# An antibody Fv against a Parabacteroides nucleotidyltransferase family protein

The surface we are looking at was largely helical, with leucines and a tryptophan beside acidic side chains, and a short strand and a loop at the edges. It belonged to a nucleotidyltransferase family protein from Parabacteroides, and an antibody Fv covered it.

Target sequence: MYIQQAIRKDVNRFTTICREHGIKTLYAFGSSVTDQFNPETSDIDLLVEMEDMEPMERGEKLLSLWDKLEAFFHRKVDLLTQKATTNPFLLQSINVTKLLLYDNQRKKVLI

Starting Fv: VH: DVQLQESGPSLVKPSQTLSLTCSVTGDSFSIIYWSWIRKFPGNRLEYMGYVLDDEYTYYNPSLKSRISITRDTSKNQYYLDLNSVTTEDTATYYCANVQGYYWGQGTLVTVSA VL: DIVLTQSPATLSVTPGNSVSLSCRASQSVNNFLHWYQQKSHESPRLLIKYASFLESGIPSRFRGRGRGTRFRLSINSVETEDFGMYFCQQDQDLLRTFGGGTKLEIK

Here is the predicted structure of the unmutated complex.
């Protein structure tokens, strides 16, 4: 699976990104977790749940996280939060395909 | 494909409020984070502000309390209000997603007596 | 505010020749520096993200490089479709800023 291979190439950098941005969980979903992923054209779809924090800090960390994930994967990333995902068809698609990548309680990348 | 379109008046008088709408069609989940940018005569670009999810907006300090960016997710529309305009606010106004992958066509707004 | 200074302001070139455009930041933006092209009566188009990542659909004659405060956009063998404005943009800070632009024009 492309996303797992990309993370395995530099697990320490990926883990550092996750720890520094105050995230509770990070999931991949959609084509990024299927054999239909096209390395030349496909975006990486991620769902993040942020820890509780002041709104300004949250905005800073969310934007920083987004840029650093795009730089890490060397491609476009669609970074969603649960508050931003109100479409029930999108939510259903996420729930069918989602793969846990990082969990703050474990403080580890889960691949 | 994602398509963005700005709409609103092309002429606004000084001291009035400039109000613009950005309408988004296509694959909407990739464009839930939104920004307004303007291009002045002479090709200078200025980031005006952005909205991420409902809890966070950021505004360029040079626009201070004059600017408001809001959204209606049920309509896939994003709004710019710029209060107390002067002739120096004459510019082409663009909406774009925060990461810069998708831009509207731009709308020229002239501020003139 | 992070100021981006682009040079030259105007660059005249004969199609087929190569060019290099400069963007200098007033403080480090690491690799959070992006390049846009804007042709007359068109919206800006993202060419390169993160200093060197060529966007899908952009010809390989475009190349970006740099880190920190000094960045360059190169166009190898300029084509007639490449004429227009080029802007750098940074998002190291919450306040995102653009450079003043370089106009690439036919010689």
């Amino acid at each position: 699976m492309y996303i797992q291979q990309a993370i395995r190439k530099d697990v320490n950098r990926f883990t550092t990104i996750c720890r520094e941005h105050g995230i509770k969980t990070l999931y991949a979903f959609g084509s990024s977790v299927t054999d239909q992923f096209n390395p030349e054209t496909s975006d990486i779809d991620l769902l993040v749940e942020m820890e509780d924090m002041e709104p300004m800090e949250r905005g800073e960390k969310l934007l920083s996280l987004w840029d650093k994930l795009e730089a890490f994967f060397h491609r476009k990333v669609d970074l969603l939060t649960q508050k931003a995902t109100t479409n029930p068809f999108l939510l259903q698609s996420i729930n069918v395909t989602k793969l846990l990548l990082y969990d703050n309680q474990r403080k580890k990348v889960l691949i | 494909d994602v398509q963005l379109q700005e709409s609103g008046p092309s002429l606004v008088k000084p001291s009035q409020t400039l109000s613009l709408t950005c309408s988004v069609t296509g694959d909407s989940f990739s464009i839930i984070y939104w920004s307004w940018i303007r291009k002045f005569p002479g090709n200078r670009l200025e980031y005006m502000g952005y909205v991420l999810d409902d809890e966070y907006t950021y505004y360029n300090p040079s626009l201070k309390s004059r600017i408001s960016i809001t959204r209606d997710t049920s309509k896939n529309q994003y709004y710019l209000d710029l209060n107390s305009v002067t002739t120096e606010d004459t510019a082409t106004y663009y909406c774009a997603n925060v990461q810069g992958y998708y831009w509207g066509q731009g709308t020229l707004v002239t501020v003139s007596a | 505010d992070i100021v981006l200074t682009q040079s030259p302001a105007t660059l005249s070139v004969t199609p087929g020749n190569s060019v290099s455009l400069s963007c200098r930041a007033s403080q480090s933006v690491n690799n959070f520096l992006h390049w846009y092209q804007q042709k007359s009566h068109e919206s800006p188009r993202l060419l390169i993200k993160y200093a060197s990542f060529l966007e899908s659909g952009i010809p390989s004659r475009f190349r970006g490089r740099g880190r920190g405060t000094r960045f360059r956009l190169s166009i190898n063998s300029v084509e007639t479709e490449d004429f227009g404005m080029y802007f750098c943009q940074q998002d190291q800070d919450l306040l995102r800023t653009f450079g003043g632009g370089t106009k690439l024009e036919i010689k």

All the structures and binding effects here, however believable, were computed and never measured. Numbering runs sequentially along each chain. Binder residues carry VH or VL, and all others are the target's. Each round was compared with the parent sequence, the best design up to that point.

## The light chain at Asp67

We began with VL D91S, and the predicted effect was strongly positive. VL Asp91 had held its negative charge close to the target's Asp67, whereas serine formed a hydrogen bond with that residue. A repulsion had presumably become an attraction. This design became the parent sequence.

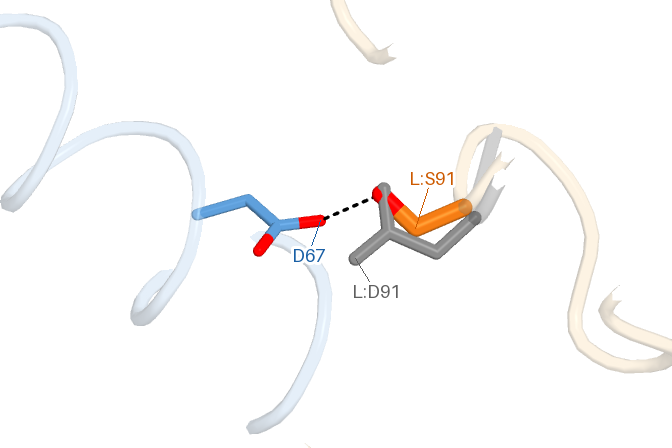
VL D91S beside Asp67, with the old side chain in gray, the new one in orange and the target in blue. In every panel, a dashed line is a polar contact in that particular model; only those that persist from model to model count as bonds in the text.

## The heavy chain around Leu63 and Trp66

Round 2, VH I32V + Y33L, was predicted to be tolerated, with no real gain, so the parent sequence stayed. VH Ile32 had rested against Leu80 and Ala84, but the shorter valine made no lasting contact. Leucine kept the tyrosine's contact with Trp66 and gave up Leu79. Apparently those strand contacts could be spared.

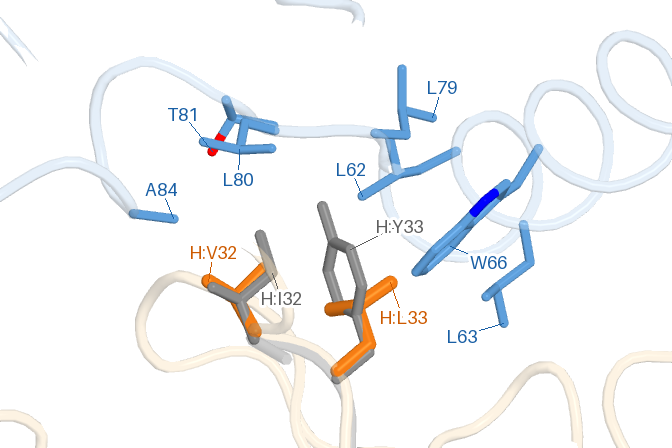
VH I32V + Y33L, with Trp66, Leu79, Leu80 and Ala84.

VH L52I came out level in the prediction and was not kept. Leucine had touched Leu63, and isoleucine reached Leu62 as well. Either greasy side chain seemed to suit this patch.

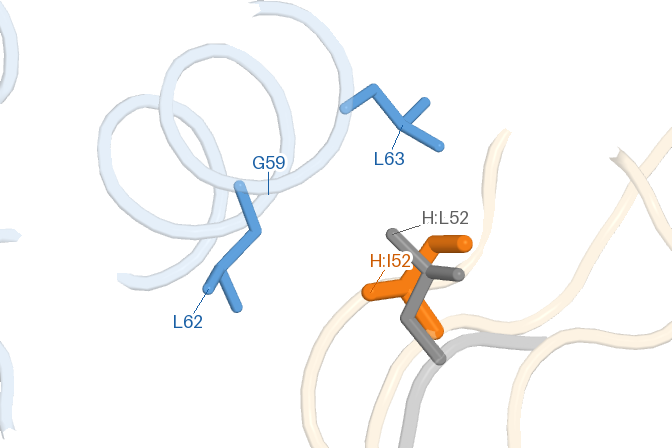
VH L52I, with Gly59, Leu62 and Leu63.

In round 4, VH Y56T + VL R96I left predicted binding about the same, and the parent sequence stood. VH Tyr56 had covered Pro55, Met56 and Gly59, while threonine reached only Pro55. VL Arg96 had merely brushed Leu63 and Asp67, and isoleucine lost even that. VH Tyr33 picked up Leu62 and Leu63, perhaps offsetting the losses.

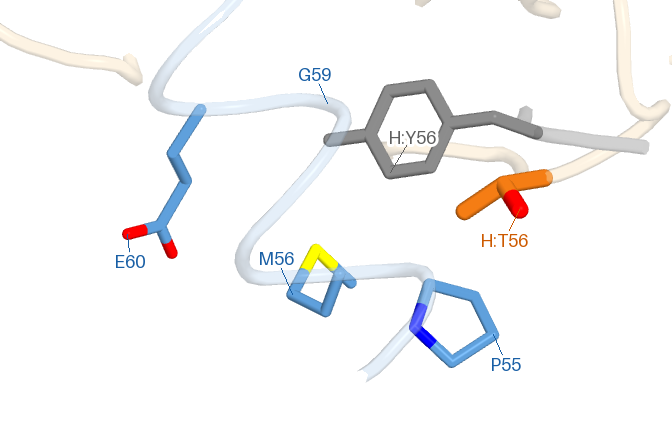
VH Y56T, with Pro55, Met56 and Gly59.

## Around Glu70 and across the interface

VH Y101G + VL Y50L was predicted to weaken binding and was dropped. VH Tyr101 had hydrogen-bonded to Glu70 and lain against Lys76, and glycine did neither. VL Tyr50 had hydrogen-bonded to Asp67 and Glu70, while leucine only leaned on Glu70 and Ala71. The pose shifted too. Leaving the carboxylates without these hydroxyl partners was a likely cost, though we could not divide it between the changes.

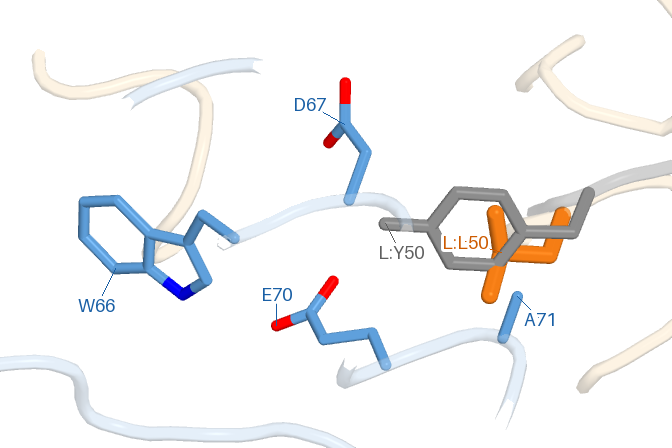
VL Y50L, with Asp67, Glu70 and Ala71.

Round 6, VH D53E + VL Y50T, came out behind in the prediction and was set aside. Glutamate preserved the aspartate's salt bridge to Arg58 and hydrogen bond to Thr81. Threonine, though, touched only Ala71, apparently too short to reach the acids as VL Tyr50 had. That made it the likelier culprit, and a new salt bridge from VL Arg96 to Asp67 did not rescue the design.

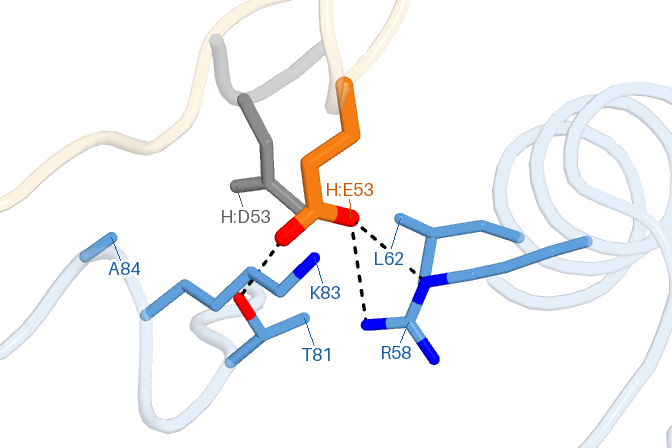
VH D53E, with Arg58 and Thr81.

For VH Q99K, the predicted effect was neutral, and the parent sequence remained. Lysine stayed against Trp66 and replaced glutamine's hydrogen bonds to Asp67 and Glu70 with salt bridges. Why no gain? Possibly the cost of stripping water from the charges cancelled their attraction.

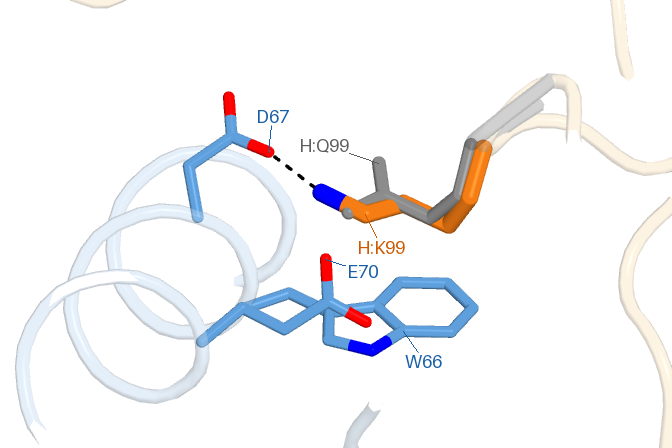
VH Q99K, with Trp66, Asp67 and Glu70.

## The hydrophobic patch and its neighbours

Round 8, VH Y33D + L52M + Y102A, was predicted to be severely damaging and was discarded. The old residues had met Trp66 and Leu79, Leu63, and Lys76, respectively. The variant could not be placed reliably, so we had no new contacts to read. An aspartate facing hydrophobic residues was one suspect, and the removal of VH Tyr102's hydrogen bond to Lys76 another.

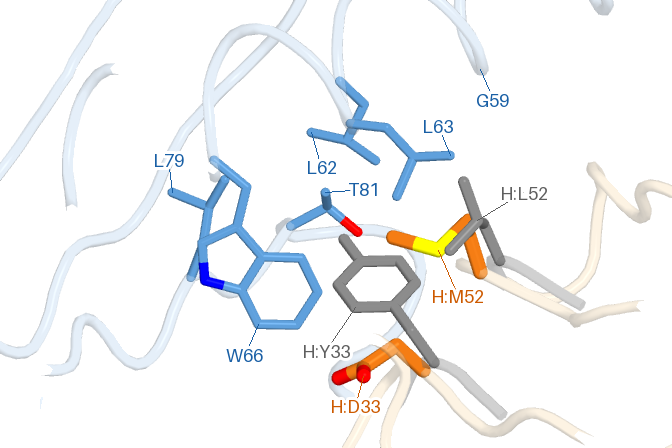
VH Y33D + L52M, with Leu62, Leu63, Trp66 and Leu79.

VH L52P + VL R96K was expected to bind about as well as the parent sequence, which it did not replace. Proline maintained leucine's contact with Leu63, so a compact nonpolar side chain appeared sufficient. Lysine made no persistent contact, but the arginine had made little in this parent sequence.

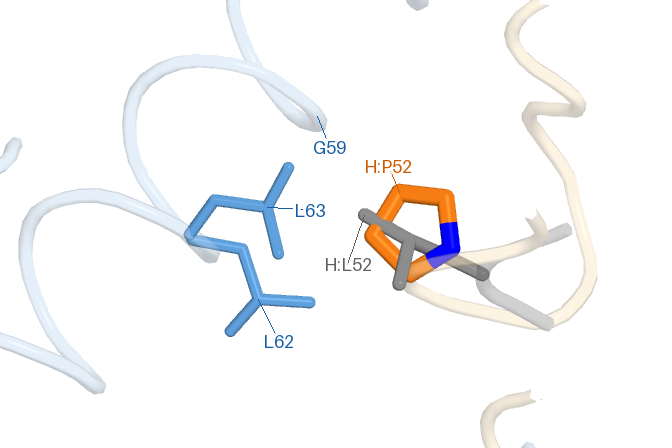
VH L52P, with Gly59, Leu62 and Leu63.

In round 10, VH I32G + V98I + VL N31Q came out ahead in the prediction and became the parent sequence. Glycine surrendered the contacts with Leu80 and Ala84. VH Val98 had touched Trp66, and the larger isoleucine extended to Leu63 too, while VH Tyr33 gained Leu62. VL Gln31 grazed Arg13 and Ala71, where asparagine had made no regular contact. Fuller coverage of the hydrophobic patch was a plausible explanation, but no change was tested alone.

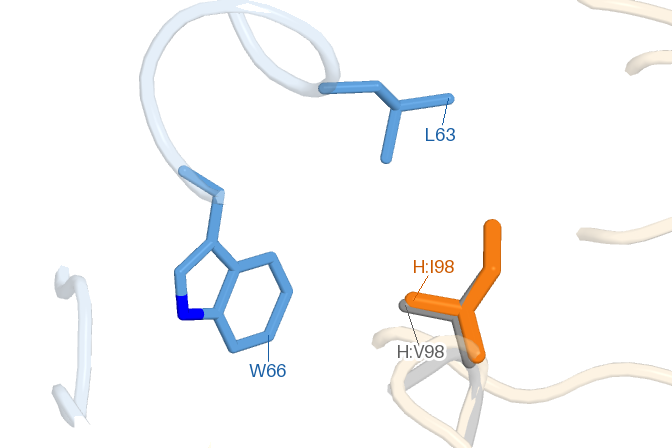
VH V98I, with Leu63 and Trp66.

## The acidic helix face and the rim

VL Y50K + F53N was expected to be a much weaker binder and was not adopted. Lysine formed salt bridges with Asp67 and Glu70 in place of tyrosine's hydrogen bonds, while asparagine lost phenylalanine's contacts with Ala71 and His74. VH Gln99 and VL Ser91 also lost their hydrogen bonds to Asp67. Opposite charge, it seemed, could not make up for the missing rings and the disturbed network.

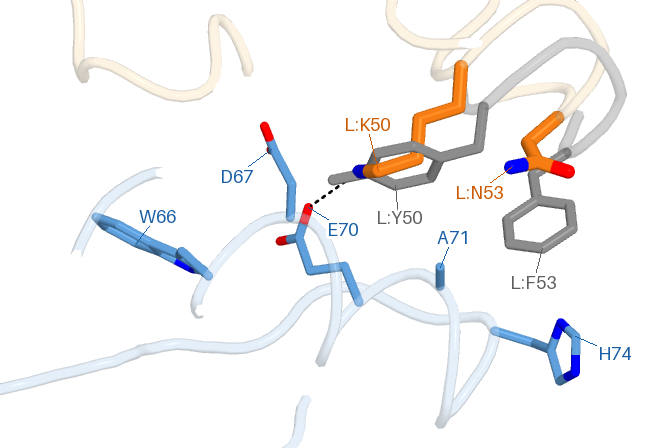
VL Y50K + F53N, with Asp67, Glu70, Ala71 and His74.

Round 12, VH F29I + VL D93G, was predicted to strengthen binding and gave us a new parent sequence. VH Phe29 had touched Leu90, but neither new residue held a target contact, nor had VL Asp93. Elsewhere, VH Tyr33 gained hydrogen bonds to the backbone of Gly59 and Leu63, and VH Leu52 met Leu62, while some other contacts lapsed. Any benefit was probably indirect, since contacts at the changed positions did not explain it.

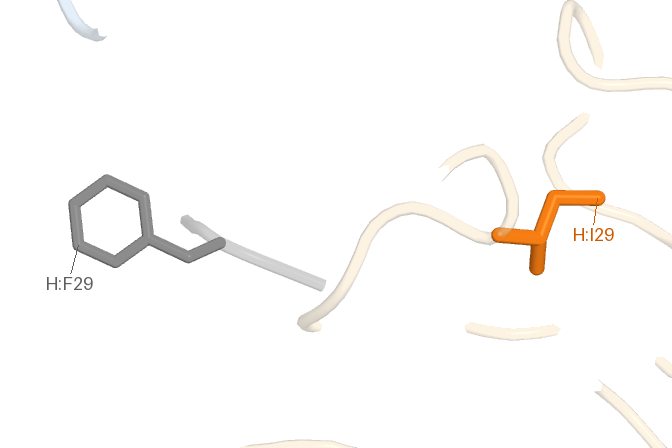
VH F29I, with the old binder laid onto the new pose and no target residue near enough to draw.

## The two ends of the helix

With VH Y56H + Y101M + VL F32R, the predicted effect was strongly negative, and the parent sequence stayed. VH Tyr56 had covered Met56, Gly59 and Glu60, VH Tyr101 had engaged Glu70 and Lys76, and VL Phe32 had lain along Asp67 and Lys68. No trustworthy arrangement emerged for the variant. Methionine lacked the hydroxyl for Glu70, and arginine might have repelled Lys68, but both explanations were conjecture.

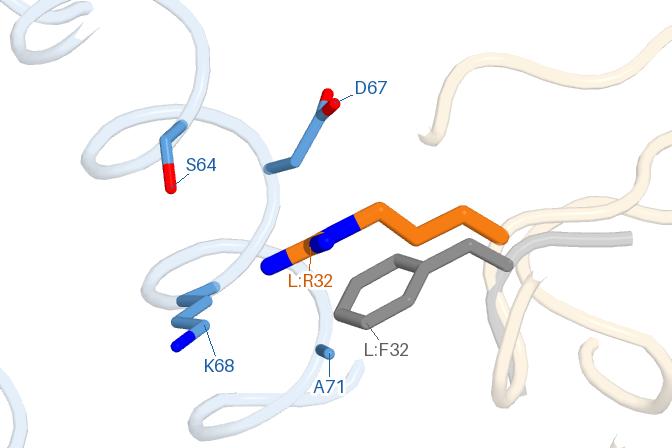
VL F32R, with Ser64, Asp67, Lys68 and Ala71.

VH S30K + L52Q + Y101L fell far behind in the prediction and was dropped. Lysine lost serine's faint contact with Ala84, and polar glutamine only skimmed Leu62, where leucine had nestled. At VH 101, leucine engaged neither Glu70 nor Lys76, and neighbouring VH Tyr102 lost its hydrogen bond to Lys76. Weaker anchoring at both the hydrophobic and the charged patch probably contributed.

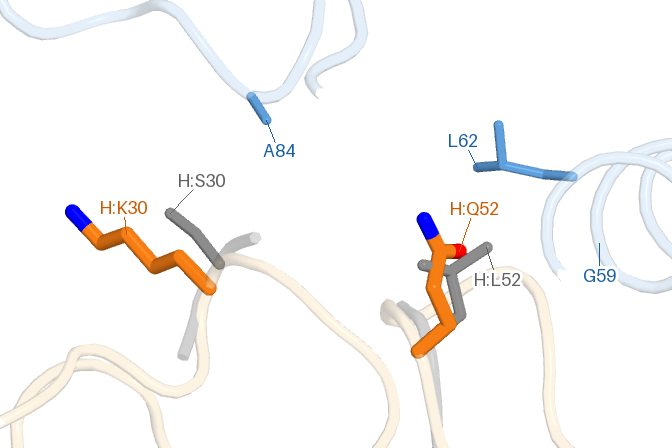
VH S30K + L52Q, with Gly59, Leu62 and Ala84.

Round 15, VH Y50P + Y56Q + VL R96M, was predicted to weaken binding sharply and was not carried forward. Proline lost VH Tyr50's contact with Leu63, and glutamine reached Pro55 instead of Met56, Gly59 and Glu60. In this parent sequence VL Arg96 had touched Leu63 and formed a salt bridge with Asp67, and methionine did neither. VH Tyr33's backbone hydrogen bonds vanished too. Because other replacements at VH 56 and VL 96 had been tolerated earlier, suspicion fell on the proline, though the parent sequence had also changed since then.

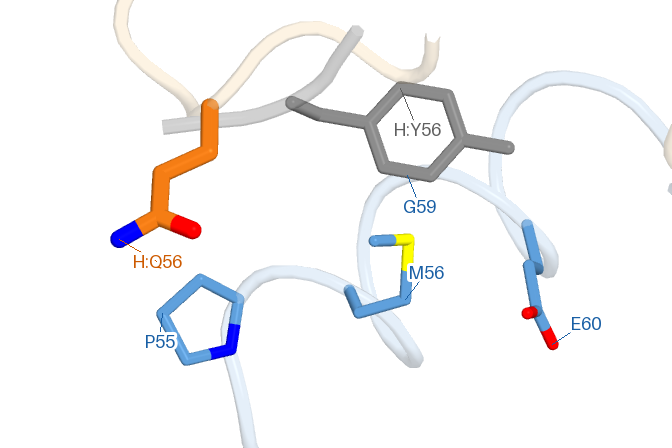
VH Y56Q, with Pro55, Met56, Gly59 and Glu60.

## What the surface asked for

The best design was the one from round 12, predicted to be a much stronger binder than the start, with a confidently modelled interface. It carried VH F29I + I32G + V98I and VL N31Q + D91S + D93G.

Its sequence: VH: DVQLQESGPSLVKPSQTLSLTCSVTGDSISIGYWSWIRKFPGNRLEYMGYVLDDEYTYYNPSLKSRISITRDTSKNQYYLDLNSVTTEDTATYYCANIQGYYWGQGTLVTVSA VL: DIVLTQSPATLSVTPGNSVSLSCRASQSVNQFLHWYQQKSHESPRLLIKYASFLESGIPSRFRGRGRGTRFRLSINSVETEDFGMYFCQQSQGLLRTFGGGTKLEIK

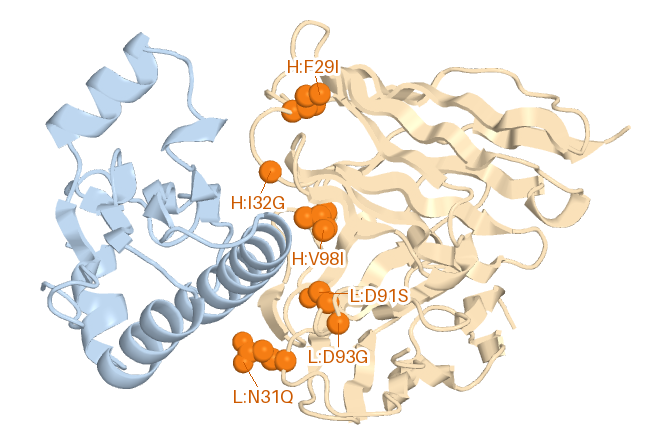
The whole final complex, with the target pale blue, the binder pale orange and side chains that differ from the start as orange spheres.

So what did the predictions favor? Over Leu62, Leu63 and Trp66, they favored nonpolar cover from VH Tyr33, Tyr50, Leu52 and Ile98, with some latitude: leucine was tolerated at VH 33, and isoleucine or proline at VH 52. At Asp67 and Glu70, they favored neutral hydrogen-bond donors, namely VL Ser91, VL Tyr50 and VH Tyr101. Every design that replaced either of those tyrosines fell behind, though always with other changes present. VL Phe32, VL Phe53 and VH Tyr102 supplied rings along Lys68, His74 and Lys76, and appeared worth keeping on similarly indirect evidence.

The clearest thing to avoid was a negative charge at VL 91, beside Asp67. The predictions also argued, less directly, against charged or amide side chains at VH 33 and VH 52, and gave no reason to trade existing hydrogen bonds to the acids for lysine salt bridges.